Redesigning a minibinder against TATA-box-binding protein-associated factor RNA polymerase I subunit B

The target, from Plakobranchus ocellatus and possibly just one domain of the protein, had this sequence: MDQLRQPPELDFSSTYGLAERWRKWKQSMQLYLDLAMKAKSDEEKCSAFLYLIATEGREIFNTFNLDEQKLQNLIDAFDNYCKPKENITVKKSNENRNI

The 92-residue binder started as: HPEFLKIKESGGEEEAKRAEKLYYLMQKKFQEIIETKYKKDEKKYKLAKEVSEDLLELFVENAEQIMKNHKDTPLEELLNIFIRIFKENVDN

Here is the predicted structure of the unmutated complex.
Amino acid sequence: MDQLRQPPELDFSSTYGLAERWRKWKQSMQLYLDLAMKAKSDEEKCSAFLYLIATEGREIFNTFNLDEQKLQNLIDAFDNYCKPKENITVKKSNENRNI
Amino acid sequence: HPEFLKIKESGGEEEAKRAEKLYYLMQKKFQEIIETKYKKDEKKYKLAKEVSEDLLELFVENAEQIMKNHKDTPLEELLNIFIRIFKENVDN
């Protein structure tokens, strides 16, 4: 199973810039799955995703309560996790700004 | 591109020409989509330009391996994979 360069480990230790780091990591991961694992099942692609996102990513995955483990659901969950929590951040920022 | 010279050395002239053609098709298609689909949304226009540059660089970094492992894959199929990734990353 060799092929493309694997994406570098995604750093989850800071929320600043996480969305952009996730977006770039996702590009590499999607390319890898679409080219190197083209003929593999969704389950095999999920296993590869979890391997590639490394230990910290797997720990975060373990906090999800996915109804169904499919590749798209994994991607969507991390899309949501890596975006800023807008409701909390927006409310806090608006209060500071108005005051 | 210097990376395509590596392909010529390791995989021959035809493999290098396929890589150069795919790179050109990606550039052309990404720019076409940016100017037709995202031009009116300033935020997505800027993001699409960044994503296109990132994907072109990602291809260059992996070109030798991609071309070696997908010798029998039509270039249009490879192009469509990159276009799909491009749109998904801009439209998130």
């Amino acid at each position: 199973m060799d092929q493309l360069r694997q994406p570098p480990e995604l750093d989850f230790s800071s929320t600043y810039g996480l969305a952009e780091r996730w977006r770039k990591w996702k590009q590499s991961m999607q390319l890898y799955l679409d080219l190197a694992m083209k003929a593999k099942s969704d389950e095999e692609k999920c296993s590869a995703f979890l391997y590639l996102i490394a230990t910290e990513g797997r720990e975060i995955f373990n906090t999800f309560n996915l109804d169904e483990q499919k590749l798209q659901n994994l991607i969507d969950a991390f899309d949501n996790y890596c975006k800023p929590k807008e409701n909390i951040t927006v409310k806090k920022s608006n209060e500071n700004r108005n005051i | 591109h210097p990376e395509f010279l590596k392909i010529k050395e390791s995989g021959g002239e035809e493999e290098a020409k396929r890589a150069e053609k795919l790179y050109y098709l990606m550039q052309k298609k990404f720019q076409e989509i940016i100017e037709t689909k995202y031009k009116k949304d300033e935020k997505k226009y800027k993001l699409a330009k960044e994503v296109s540059e990132d994907l072109l660089e990602l291809f260059v970094e992996n070109a030798e391996q991609i071309m070696k492992n997908h010798k029998d894959t039509p270039l249009e199929e490879l192009l469509n994979i990159f276009i799909r990734i491009f749109k998904e990353n801009v439209d998130n």

The site ran along a helical face of the target, from basic R23 and polar Q27 and Q30 to hydrophobic L31 and L35, with acidic D34 alongside. Target loops added Q3, L4, R5 and K38. The binder met this surface mainly with its third and fourth helices. All structures and binding effects described here were computed, and none was measured. Each variant was compared with the baseline, the best design up to that point.

The first variant, N89Y, brought a large predicted loss. The binder's N89, on helix 4, had rested against target Q27 and hydrogen-bonded to Q30. With tyrosine there, the complex could not be modelled reliably, perhaps because the ring was too bulky for this polar spot.

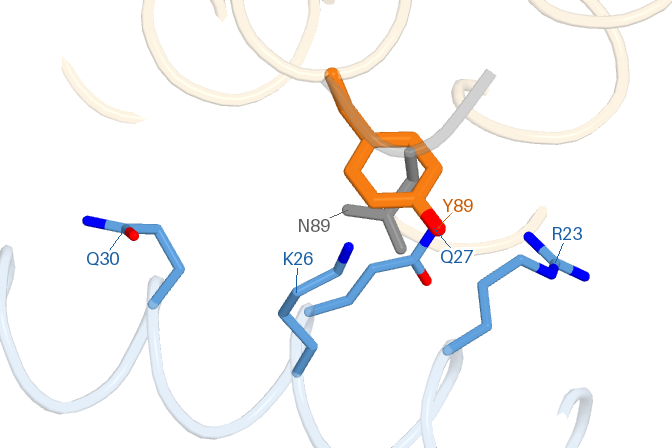
N89Y beside target R23, K26, Q27 and Q30, with the old side chain gray, the new one orange and target residues blue. Here and below, any dashes link polar atoms that lie close in one sampled model; the text goes by what most predictions agree on, which may be fewer bonds.

With Q65L, predicted binding was stronger. Both side chains at this helix 3 position lay against target L4, but leucine probably made a better partner for another leucine than a polar amide did. The binder's N69 also gained contact with target Q3, including a hydrogen bond to its backbone. Q65L joined the baseline.

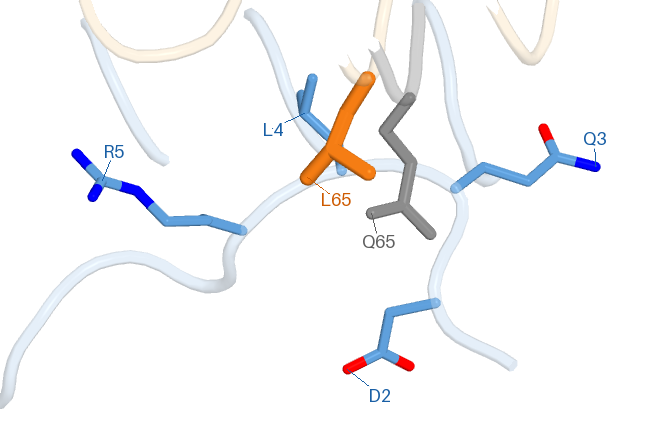
Q65L with target D2, Q3, L4 and R5.

E61Q left predicted affinity about level. Glutamate and glutamine on this part of helix 3 both merely grazed target R5, so the negative charge apparently contributed little. The binder's I85 lost contact with target Q27, at no evident cost.

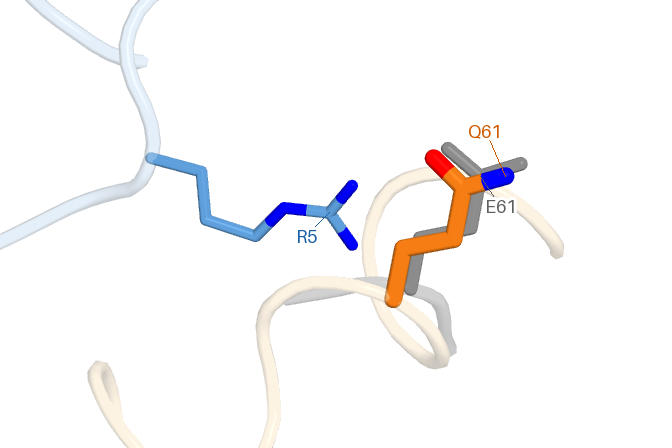
E61Q next to target R5.

The modelled interaction got much weaker with N89R. Arginine replaced the binder's small amide beside target Q27 and Q30, and no dependable binding arrangement emerged. Positive charge near target R23 and K26 may have hurt, though size would better account for both this result and the tyrosine one.

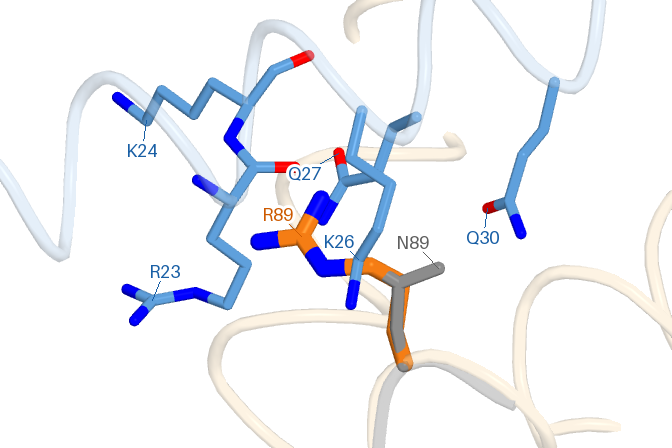
N89R, laid onto the earlier design's pose, with target R23, K24, K26, Q27 and Q30.

E61S made no real difference to predicted binding. Serine gave up even the glancing contact with target R5, further suggesting that the binder's position 61 lay outside the working interface.

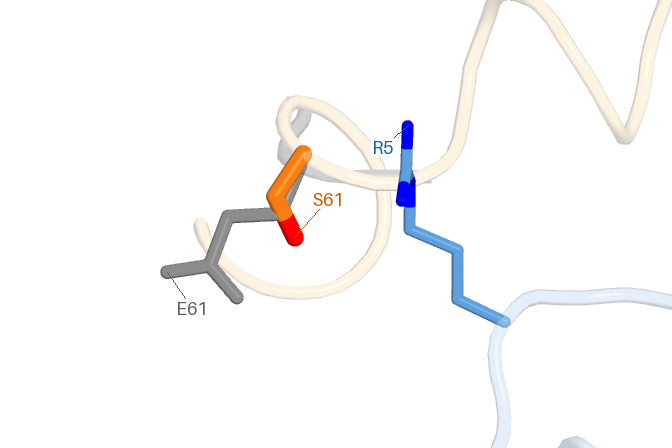
E61S and target R5.

Predicted affinity rose with D54E. The aspartate on the binder's helix 3 had only skimmed target R23, K24 and Q27. Glutamate, one carbon longer, formed a salt bridge with R23, leaned on K24 and hydrogen-bonded to Q27. In this setting, those contacts seemingly outweighed its closeness to the target's negative E20. The substitution was carried forward.

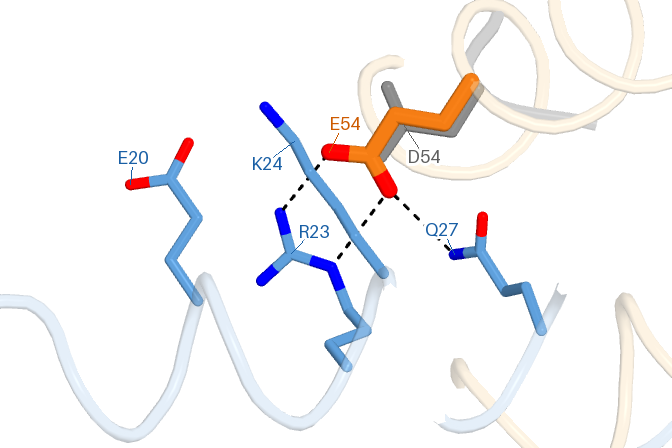
D54E among target E20, R23, K24 and Q27.

For R84K, the modelled interaction held steady. Lysine preserved the salt bridge from the binder's helix 4 to target D34, so either positive side chain appeared to serve. A new hydrogen bond from binder H70 to target Q3 brought no clear benefit.

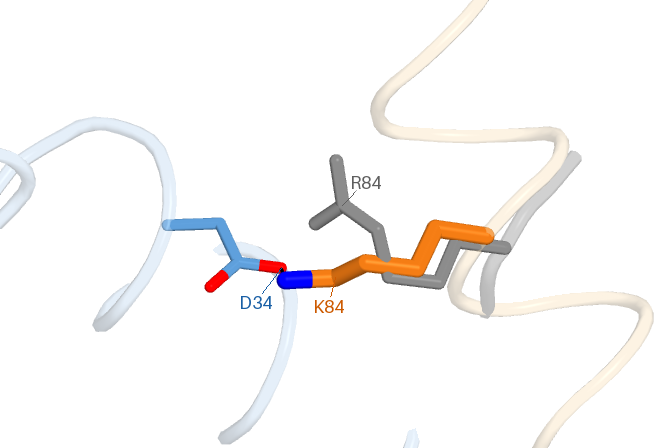
R84K opposite target D34.

E88D was also neutral for predicted binding. In the baseline, this helix 4 glutamate brushed target K26, Q30, Q72 and I75. Aspartate made a salt bridge with K26 and a hydrogen bond to Q30, while binder N89 gained one to target Q27. Exposed polar contacts compete with water, which may explain why these added so little.

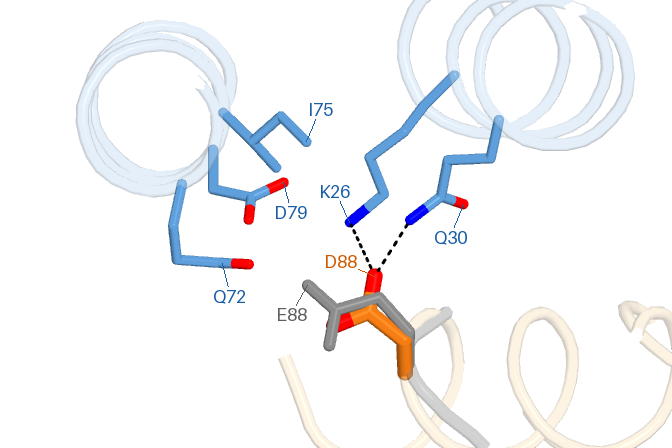
E88D with target K26, Q30, Q72, I75 and D79.

The double substitution I7L/I81L gave a predicted loss. The binder's position 7, on helix 1, had no lasting target contact before or after. On helix 4, L81 lay against target D34 and L35 just as isoleucine had, and binder L65 picked up target M1. These contacts did not explain the loss, and either substitution could have caused it.

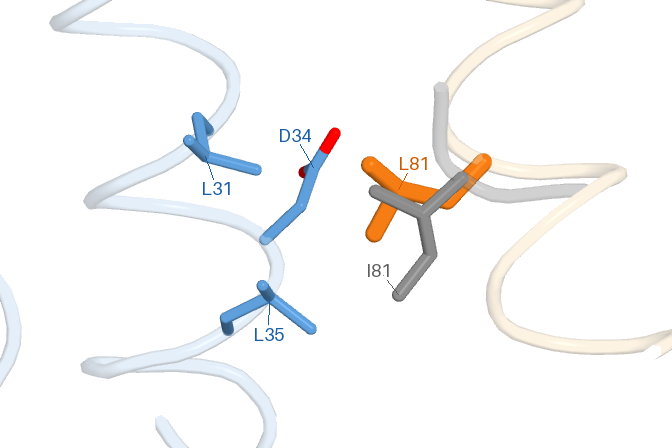
I81L with target L31, D34 and L35.

V51F/H70F left predicted binding essentially unchanged. On helix 3, V51 had scarcely reached target R23 and Q27, whereas F51 pressed against R23, and binder L47 lost its contact there. In the binder's loop, H70 had touched only target L35, while F70 spanned Q3, L4 and L35. Binder N62, L65 and L78 also gained contacts with target L31, R5 and L35, respectively. One substitution might have offset the other, but the pair could not show that, and neither was kept.

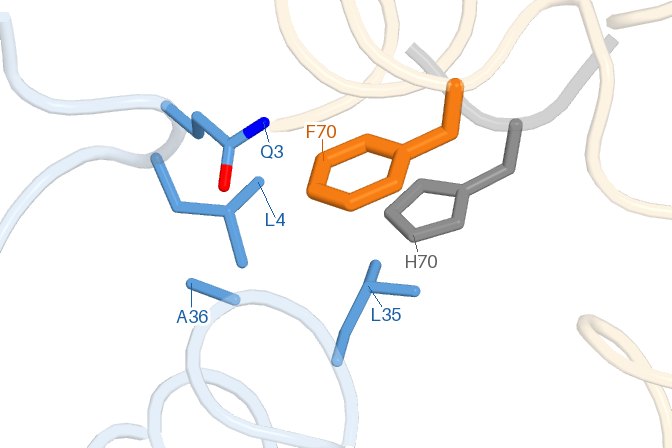
H70F with target Q3, L4, L35 and A36.

Predicted affinity fell sharply with L78E. The binder's L78, on helix 4, had made only marginal contact with target L35, yet glutamate left the complex without a trustworthy model. A charge was probably costly in these hydrophobic surroundings, either at the interface or within the binder's own fold.

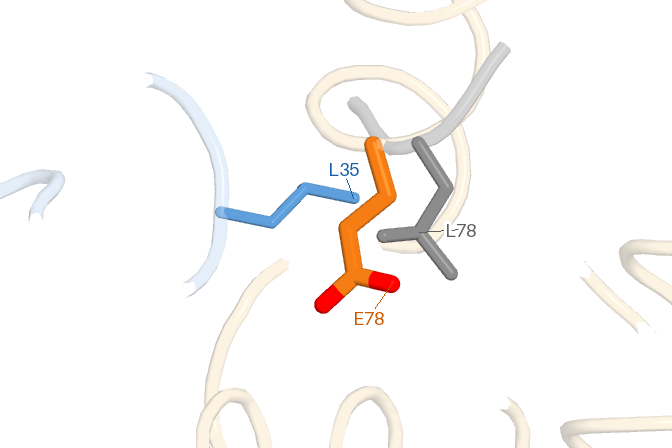
L78E near target L35.

L58V produced a large predicted loss. From the middle of the binder's helix 3, leucine had covered target Q27, S28 and L31. Valine reached only L31, and binder I85 lost Q27 too. A new hydrogen bond from binder H70 to the backbone of target L35 did not compensate. The shorter side chain likely left the center of the interface underfilled.

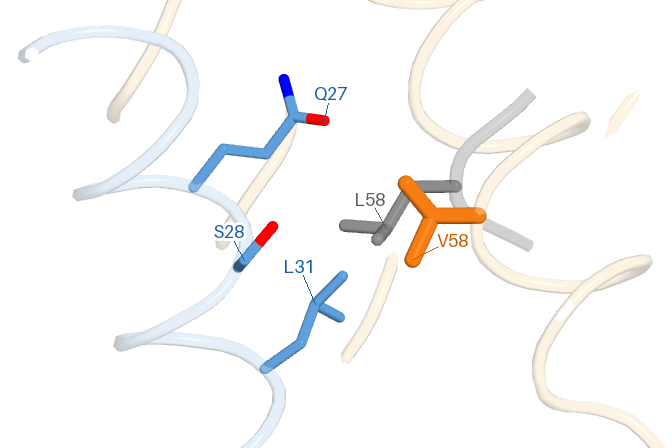
L58V facing target Q27, S28 and L31.

With R84I, predicted binding was weaker. Isoleucine lost the salt bridge to target D34 and found no steady partner in its place. Since lysine had been tolerated, positive charge seemed to be what the binder's position 84 supplied.

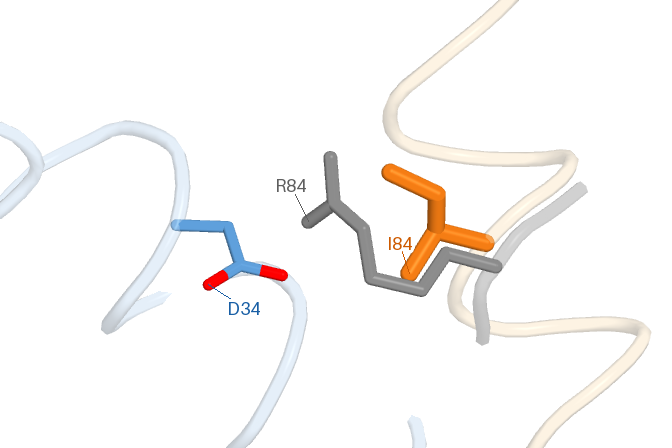
R84I and target D34.

The modelled interaction got stronger with V51A. Like valine, alanine only grazed target R23 and Q27, so the visible changes lay elsewhere. Binder N89 traded its hydrogen bond to target Q30 for bonds to the side chain and backbone of R23, while binder E50 came near the like-charged target E20. The smaller, helix-friendly alanine may have let the binder settle differently against the target. V51A entered the baseline.

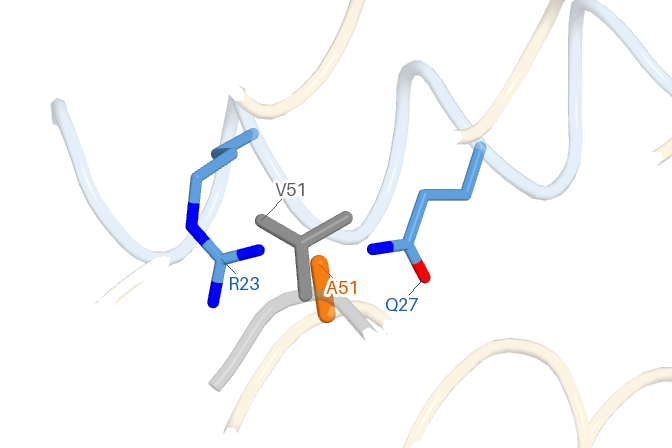
V51A beside target R23 and Q27.

A51G/I85S made predicted binding far weaker. Glycine lost touch with the target, and binder L47 and E50 both lost their contacts with target R23. On helix 4, I85 had covered target Q27, Q30 and L31, whereas serine hydrogen-bonded to Q27 and kept only the packing against L31. Glycine tends to destabilize helices and serine offers little hydrophobic surface, so either or both could have been responsible.

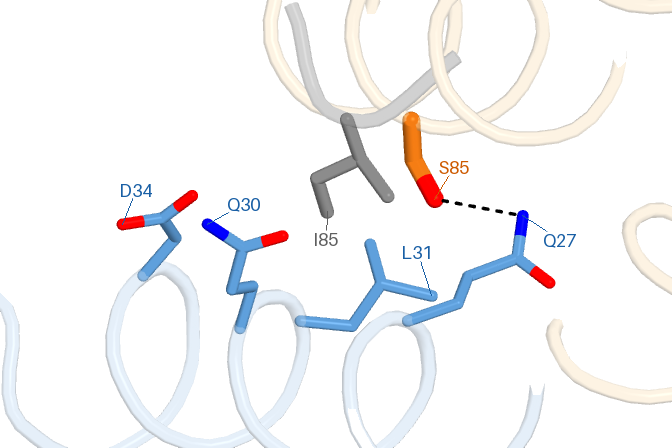
I85S with target Q27, Q30, L31 and D34.

Under L58P, predicted affinity fell steeply. The binder's leucine had been sitting against target Q27 and L31, and with proline no credible complex was found. Proline lacks leucine's reach, as valine did, and probably also disrupted helix 3 because it cannot donate a backbone hydrogen bond.

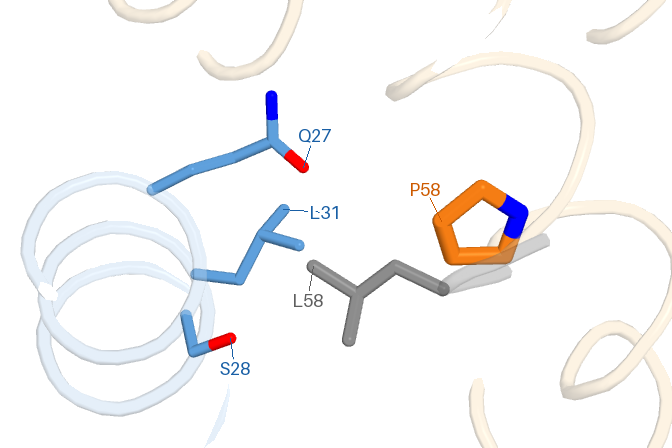
L58P with target Q27, S28 and L31.

E54D/H70F delivered a predicted gain. Back at aspartate, the binder's position 54 kept the salt bridge to target R23, the contact with K24 and the closeness to E20, but lost its hydrogen bond to Q27. The backbones of binder A51 and L55 now bonded to Q27 instead, and binder E50 lost its salt bridge to R23. In the loop, F70 again extended histidine's contact with target L35 to Q3 and L4, and binder L78 closed onto L35. The ring plausibly tied these hydrophobic groups together, though neither substitution could be credited alone. Both went into the baseline.

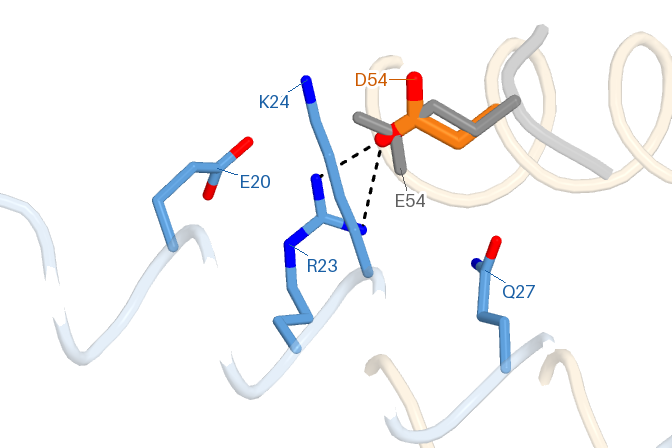
E54D among target E20, R23, K24 and Q27.

F70M weakened the modelled interaction. Methionine retained target L35 but not Q3 or L4. Binder L78 lost L35 as well, and binder N62 lost its hydrogen bond to the backbone of target R5. Hydrophobicity alone was apparently insufficient, and the broad, rigid ring seemed better suited to spanning the target's loop and helix.

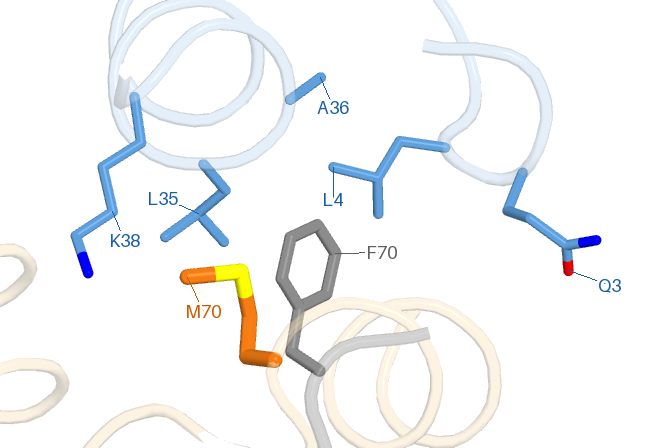
F70M with target Q3, L4, L35, A36 and K38.

D54A left predicted affinity about where it was. Alanine still touched target K24 but gave up the salt bridge to R23, and binder N89 lost some of its contact with R23. The substitution also removed a negative charge from beside target E20, and binder E50 was no longer close to that residue. Lost attraction and relieved repulsion may have roughly cancelled.

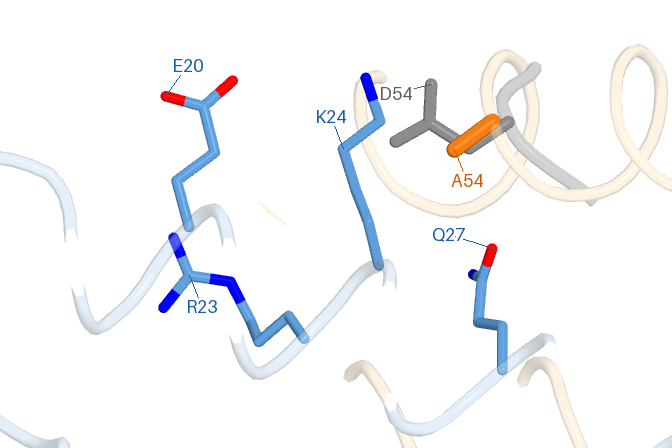
D54A with target E20, R23, K24 and Q27.

The best design overall carried V51A/Q65L/H70F, with position 54 back at its original aspartate. Its interface was modelled with confidence, and its predicted binding was far stronger than that of the starting design.

Its sequence was: HPEFLKIKESGGEEEAKRAEKLYYLMQKKFQEIIETKYKKDEKKYKLAKEASEDLLELFVENAELIMKNFKDTPLEELLNIFIRIFKENVDN

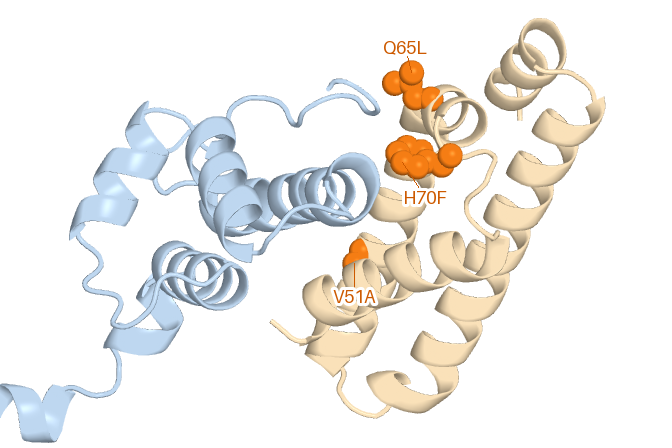
The whole final complex, with the target pale blue, the binder pale orange and side chains that differ from the start shown as orange spheres.

Taken together, the predictions favored a well-filled hydrophobic center, with binder L58 over target Q27, S28 and L31, and binder L78, I81, F82 and I85 along the face bearing L31 and L35. Around target L4, they favored leucine at binder position 65 over glutamine, and phenylalanine at 70 over methionine. Near target R23 and Q27, they preferred compact side chains, namely alanine at binder position 51 and asparagine at 89.

Charges at the rim depended more on context. Arginine or lysine at binder position 84, opposite target D34, did better than isoleucine, although that salt bridge was not among the final design's contacts. Binder positions 61 and 88 tolerated the polar replacements tried, and the acid at 54 was dispensable in the final design. The predictions argued most strongly against a shorter side chain or proline at 58, a negative charge at 78, bulky residues at 89, and glycine at 51 combined with serine at 85.